Designing a minibinder against Prasinovirus ribonuclease H

A tryptophan on an exposed strand marks this site on ribonuclease H from Prasinovirus. Around it lie a second tryptophan, charged side chains and neighbouring helices.

Target sequence: MYEIYTDGSSLGNPGPSGWGVVSDSFKLSAGQPNSTNNRMEMTAILRALEESVKRDIQEVRIFTDSNYVKQGINSWIIKWKQNGWMTSAGAPVKNKDLWIAIDEMRKKLNVVEWRWVKAHNGDPRNEEADKLARESAKNISA

Starting binder, 74 residues: LIKRYKVRFIPKPSEKKLKKYFPILRRLLADDPDDDKNPDTIQIADRDSGDQYLVFVEPYDDDFGDDDYLLEVN

The predicted pose of the binder on its target:
């Protein structure tokens, strides 16, 4: 399995933000002003999926510490696809644009294995993705 | 040397789809040197039908529901 480590960071909610992606073959990161931690976590995952498709990597293992993404992938997206991406209160779901993009991109891969890890778990590759995300956020705020 | 997992599919697959996907799942889980830390969530895209399956993988226990399957890995 090809392993990809992702993380997002934000200095406010919203605020200066950044995301990081780390694998054996590539590293990606960028900053974004006026965003959120949840959007950066999702952006890192989307970029990891997009790069995998671009490189013709068909089976990937994606590591994230985002409970927000965990709940979306494991539960919410199933219902949202059936009801037109609406909350129970009848409003459009938050971050619909990123959820749709992730869902469409993951279908282009044969296998996506999600590894739900704890933040700051001591794994050097998780820590490197976190560092890239935080540094990208700091660069935006400077 | 035999590891046992409880797996559940969403949506529930036919028996034919189970026979197709169990070998794939065994390969994926056998290739995981650190497979006892966290439950895995696996997405499989069926390119022939266009179907998607979300597969939940948990350590084996005796609490099997109607939608749970035993997966054994060498």

The binder's second strand pairs with the target's backbone from Asn110 to Trp114, while its first helix and third strand meet the surface on either side. Every structure and outcome here comes from prediction, and none has been measured. Each design makes one mutation in the baseline, the best design so far.

1. What happens when binder Ala45, in the second strand, goes to Asn? The modelled interface improves, and this design becomes the baseline. Alanine offers only backbone pairing with target Asn110. Asparagine keeps that, hydrogen-bonds to the backbone of target Arg106 and Leu109, and rests against Lys107. A polar side chain may suit this helix end, though contacts also shift around binder Pro39 and Asp40.

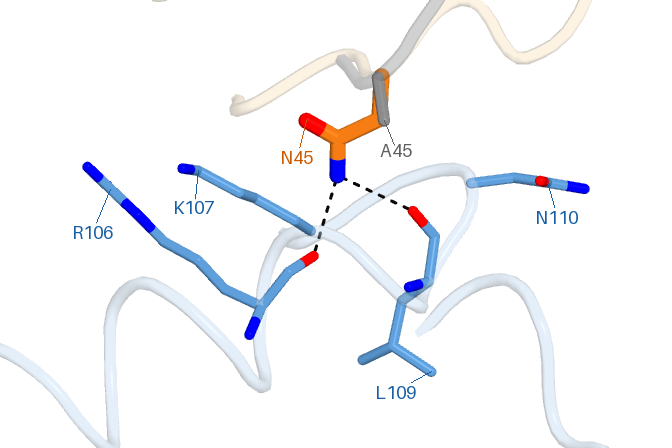
Ala45 to Asn, with the old side chain gray, the new one orange, and target Arg106, Lys107, Leu109 and Asn110 blue. Dashes in these pictures mark polar contacts in a single prediction; the description keeps to bonds found in a majority of the models.

2. Does Leu28 to Ile, in the binder's first helix, make a difference? It improves the modelled interface and is carried forward. Leucine lies against target Met1 and Val111. Isoleucine keeps only the Val111 contact, while its backbone hydrogen-bonds to target Arg61, and binder Asp40 regains a salt bridge with target Arg115. The different branching may settle the helix in a more suitable position.

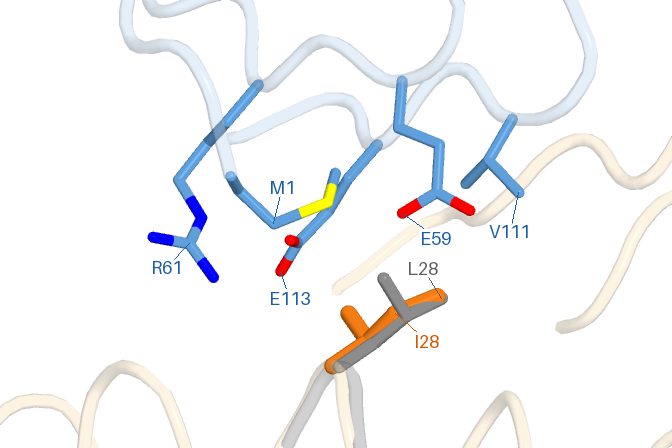
Leu28 to Ile, with target Met1, Arg61 and Val111.

3. How does Asp40 to Ile fare in the binder's second strand? The modelled interface improves, so Ile40 joins the baseline. Aspartate forms a salt bridge with target Arg115 but also sits near the negative Glu113. Isoleucine lies against both. Removing the repulsion and covering the hydrocarbon parts of these side chains probably outweighs the lost salt bridge.

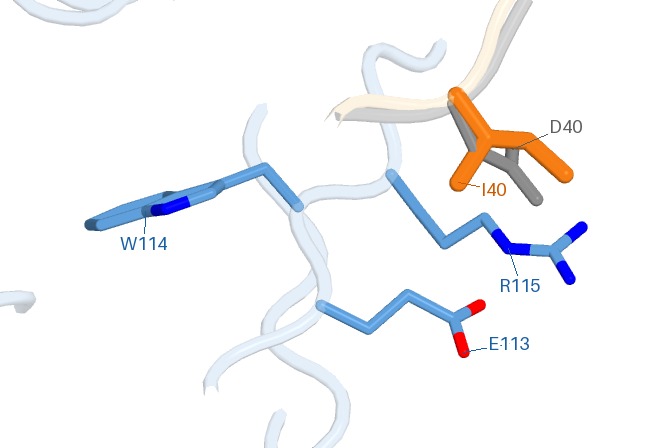
Asp40 to Ile, with target Glu113, Trp114 and Arg115.

4. What follows from Thr41 to Val, next along the binder strand? The modelled interface deteriorates sharply, and threonine stays. Valine has nearly the same shape and still pairs with target Trp114, but it has no hydroxyl. The hydrogen bonds to target Asn74 and Trp116 disappear along with the packing against Trp116, which likely explains the loss. Binder Gln43 also loses its bond to target Arg106.

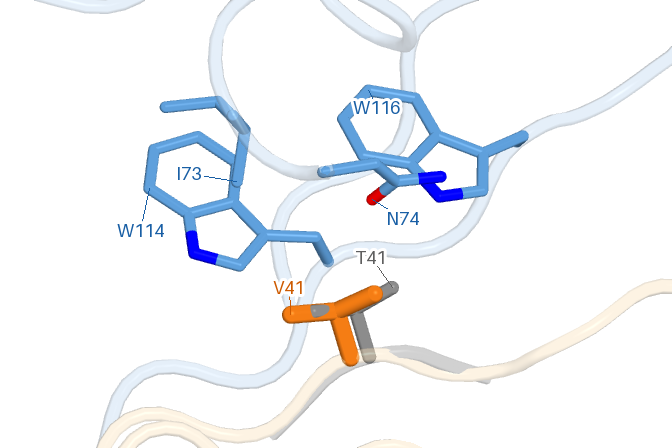
Thr41 to Val, with target Asn74, Trp114 and Trp116.

5. In the binder loop after that strand, what does Arg47 to Ile do? The modelled interface deteriorates, leaving the baseline as it is. Arginine lies along target Lys108 and hydrogen-bonds to its backbone and to Asn110. Isoleucine merely rests against Asn110, and seems to lack the reach and polar groups this spot favors.

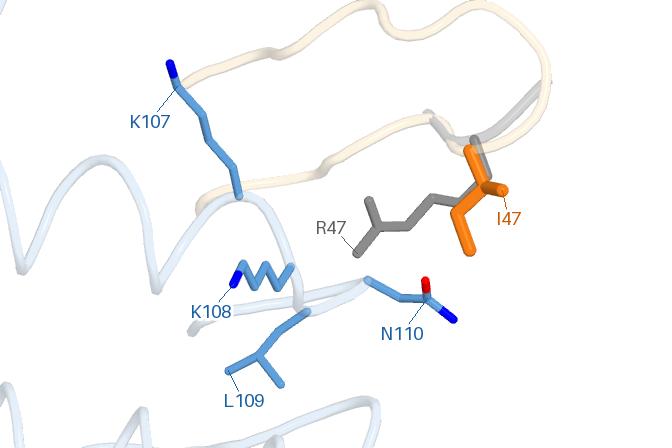
Arg47 to Ile, with target Lys108 and Asn110.

6. And binder Arg47 to Val? Here too the modelled interface deteriorates, and arginine is kept. Valine only grazes target Asn110, with no hydrogen bond and no contact with Lys108. A short hydrocarbon side chain again appears unable to do arginine's work.

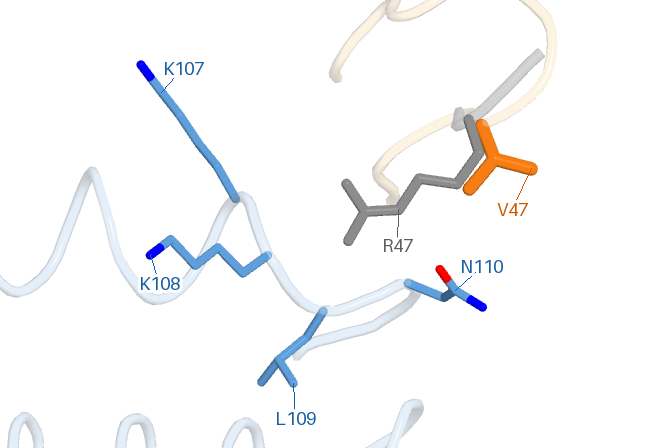
Arg47 to Val, with target Lys108 and Asn110.

7. What comes of Leu54 to Gln, in the binder's third strand? The modelled interface holds about level, so leucine remains. Leucine only brushes target Ile73, Asn74, Ile78 and Arg106, whereas glutamine hydrogen-bonds to Arg106 and the backbone of Ile73. These bonds may simply repay the cost of drawing a polar group out of water.

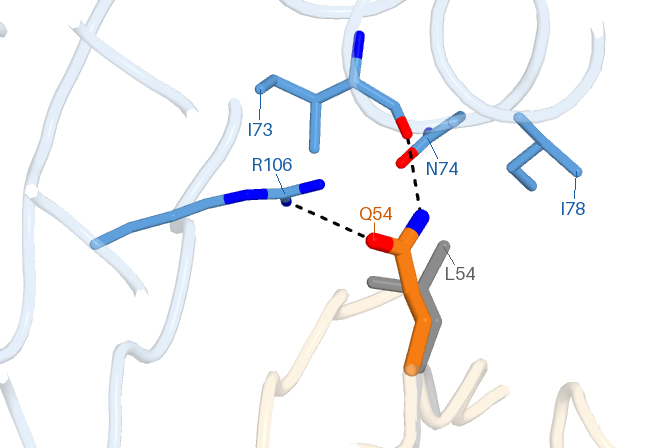
Leu54 to Gln, with target Ile73, Asn74, Ile78 and Arg106.

8. Back in the binder loop, how does Arg47 to Trp compare? It leaves the modelled interface essentially unchanged and is not adopted. Tryptophan loses the bond to the backbone of target Lys108, but still lies against that residue and hydrogen-bonds to Asn110. Isoleucine and valine do neither, which suggests that these contacts matter more than positive charge.

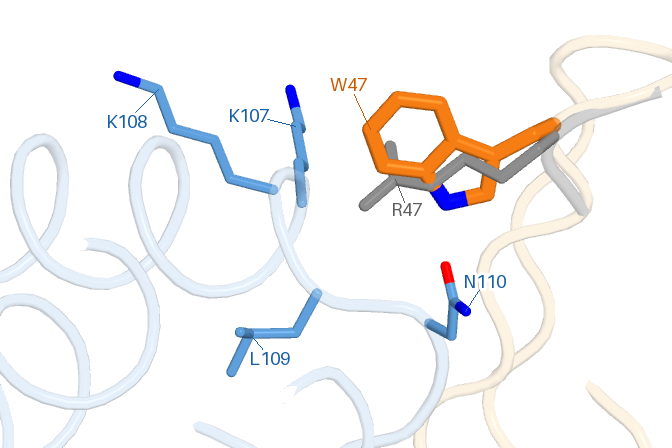
Arg47 to Trp, with target Lys108 and Asn110.

9. What is the effect of Asp32 to Leu, in the loop after the binder's first helix? The modelled interface stays much the same, and the baseline keeps aspartate. A salt bridge with target Arg115 gives way to packing against the same residue, apparently an even exchange.

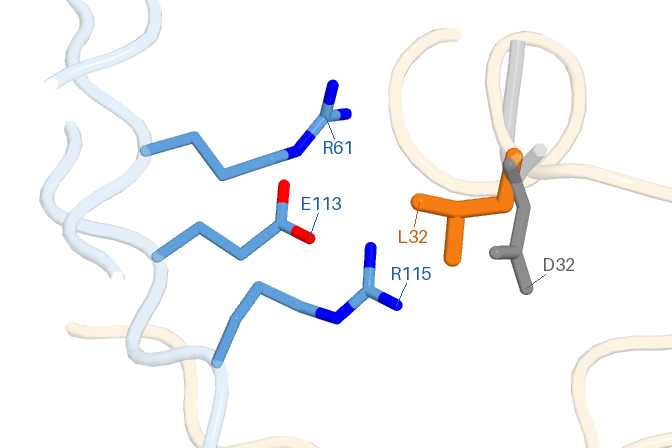
Asp32 to Leu, with target Arg61, Glu113 and Arg115.

10. Where does binder Thr41 to Pro lead? The modelled interface deteriorates greatly, and the mutation is dropped. Proline packs against target Ile73, Trp114 and Trp116 and retains a backbone bond with Trp114, but loses threonine's hydrogen bonds to Asn74 and Trp116. Binder Asn38 and Pro39 gain contacts while Ile40 and Gln43 lose some. Packing alone seems insufficient, and the rigid ring may also strain the strand.

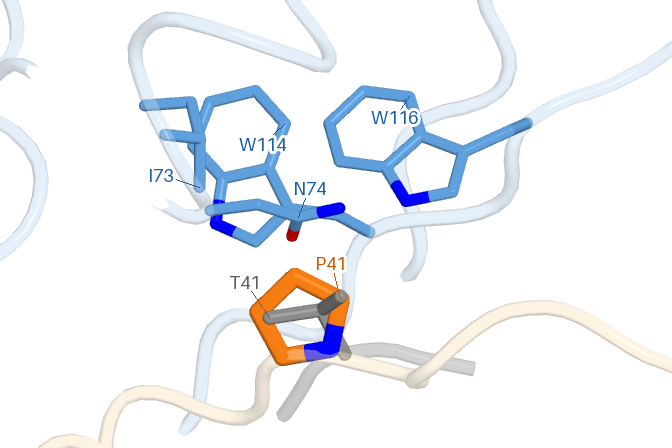
Thr41 to Pro, with target Ile73, Asn74, Trp114 and Trp116.

11. What about binder Thr41 to Asp? Again the modelled interface deteriorates by a wide margin, and threonine stays. Aspartate keeps the hydrogen bonds to target Asn74 and Trp116 and the pairing with Trp114, but no longer packs against Trp116. Partly burying a charge may be costly too. Together, the variants suggest that this position needs hydrogen bonding and a close fit from one neutral side chain.

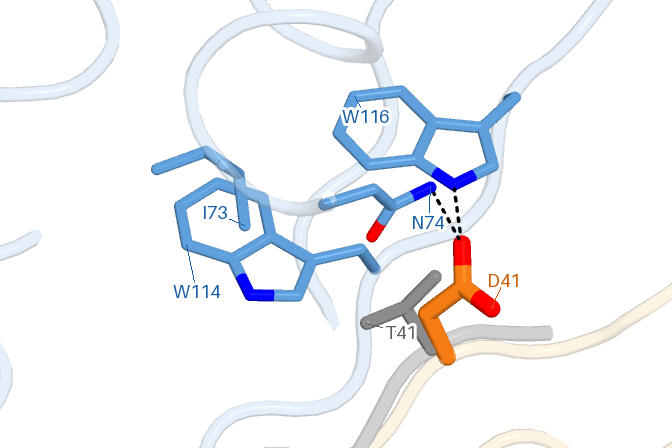
Thr41 to Asp, with target Asn74, Trp114 and Trp116.

12. Does binder Leu54 to Met shift anything? The modelled interface is about the same, so leucine is retained. Methionine makes only glancing contact with target Ile73 and Arg106, much as leucine does. With glutamine also tolerated, this third-strand position appears to contribute little.

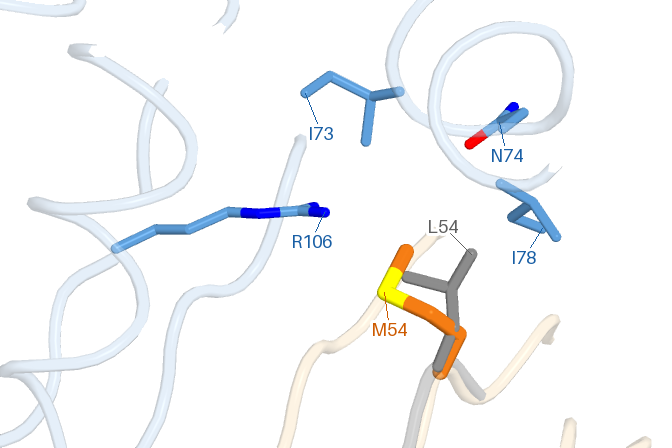
Leu54 to Met, with target Ile73, Asn74, Ile78 and Arg106.

13. How does the binder's second strand take Asn45 to Ser? The modelled interface holds steady, and asparagine remains in the baseline. Serine keeps the backbone pairing with target Asn110 but gives up the contacts with Arg106, Lys107 and Leu109. Its contacts thus match those of the original alanine, so they do not explain why it does as well as asparagine.

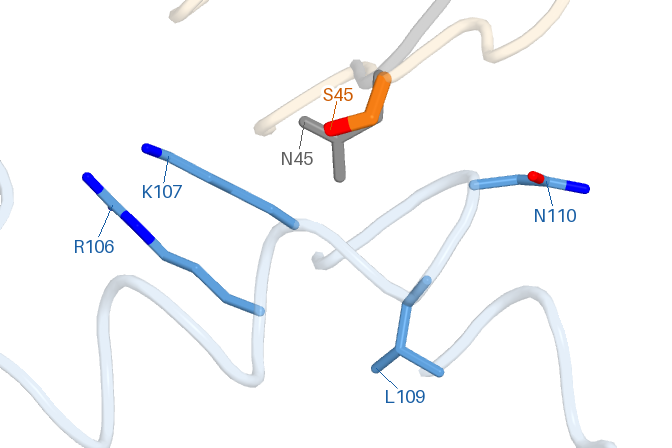
Asn45 to Ser, with target Arg106, Lys107, Leu109 and Asn110.

14. In the same binder strand, what does Gln43 to Lys bring? The modelled interface deteriorates severely, and glutamine is kept. Backbone pairing with target Val112 survives, but the hydrogen bond to Arg106 is lost. Lysine instead places a positive charge near target Lys81 and Arg106, making repulsion the likely cause.

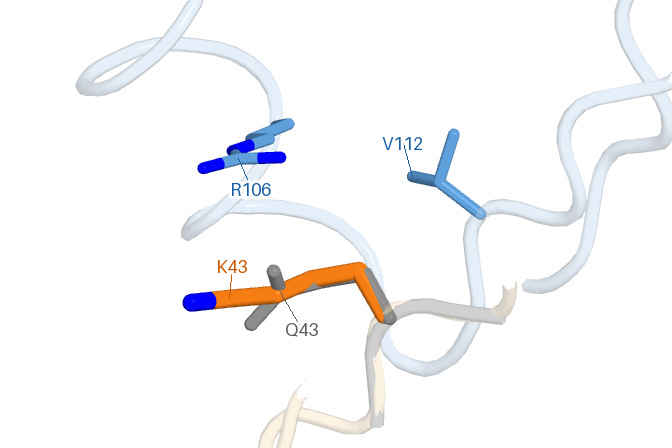
Gln43 to Lys, with target Arg106 and Val112.

15. What results from Arg27 to His, in the binder's first helix? The modelled interface deteriorates, so arginine stays. Arginine forms a salt bridge with target Glu59, whereas histidine finds no lasting contact with the target. Being shorter and mostly uncharged, it probably cannot replace that attraction.

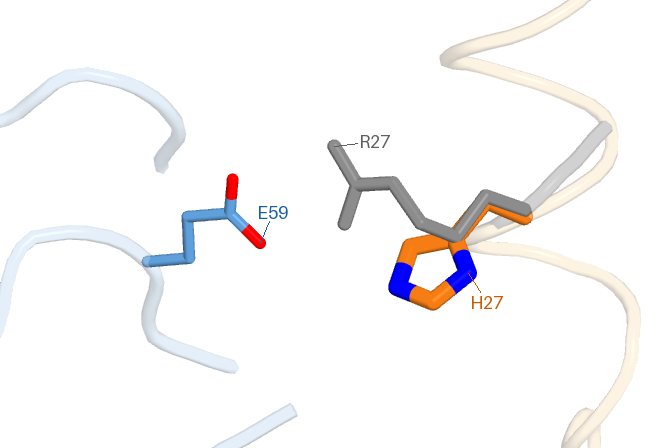
Arg27 to His, with target Glu59.

16. How does binder Asp32 to Val turn out? The modelled interface improves, and valine enters the baseline. The loop residue gives up its salt bridge and only skims target Arg115, while binder Ile28 gains packing against target Glu113. Leucine also removes the charge, without benefit, so valine's shape may help position the loop and helix. Its own contacts do not explain the gain.

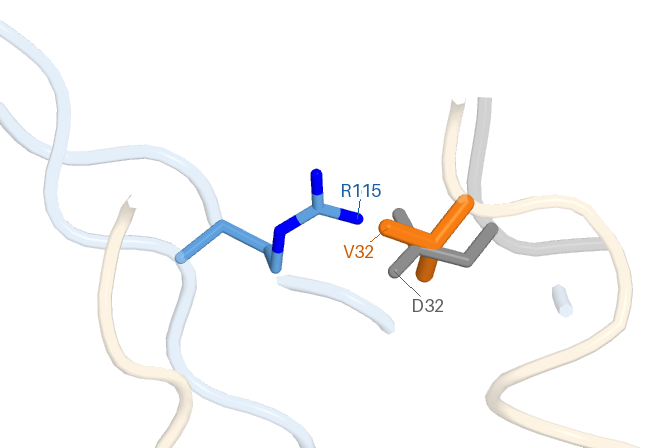
Asp32 to Val, with target Arg115.

The best design overall combines Leu28 to Ile, Asp32 to Val, Asp40 to Ile and Ala45 to Asn. Its modelled interface is far better than that of the start and is predicted with confidence.

Final sequence: LIKRYKVRFIPKPSEKKLKKYFPILRRILADVPDDDKNPITIQINDRDSGDQYLVFVEPYDDDFGDDDYLLEVN

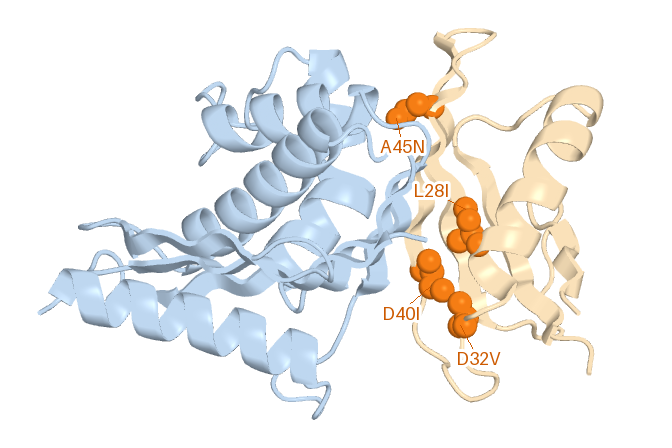
The final complex, with the target pale blue, the binder pale orange and side chains that differ from the start as orange spheres.

The predictions favor a binder strand paired with target Asn110, Val112 and Trp114. Its most sensitive tested positions are Thr41, whose neutral side chain bonds to target Asn74 and Trp116 while fitting against the tryptophans, and Gln43, which faces positive target residues. Along the same strand, they favor hydrophobic isoleucine at position 40, across target Glu113 and Arg115, and a small polar residue, asparagine or serine, at 45.

Around that strand, the predictions favor binder Arg27 opposite target Glu59, the branched Ile28 and Val32, and a large hydrogen-bond donor at 47 that reaches target Lys108 and Asn110. Binder position 54 accepts leucine, methionine or glutamine about equally. The predictions argue against valine, proline or aspartate at 41, a positive charge at 43, short hydrophobic residues at 47 and histidine at 27.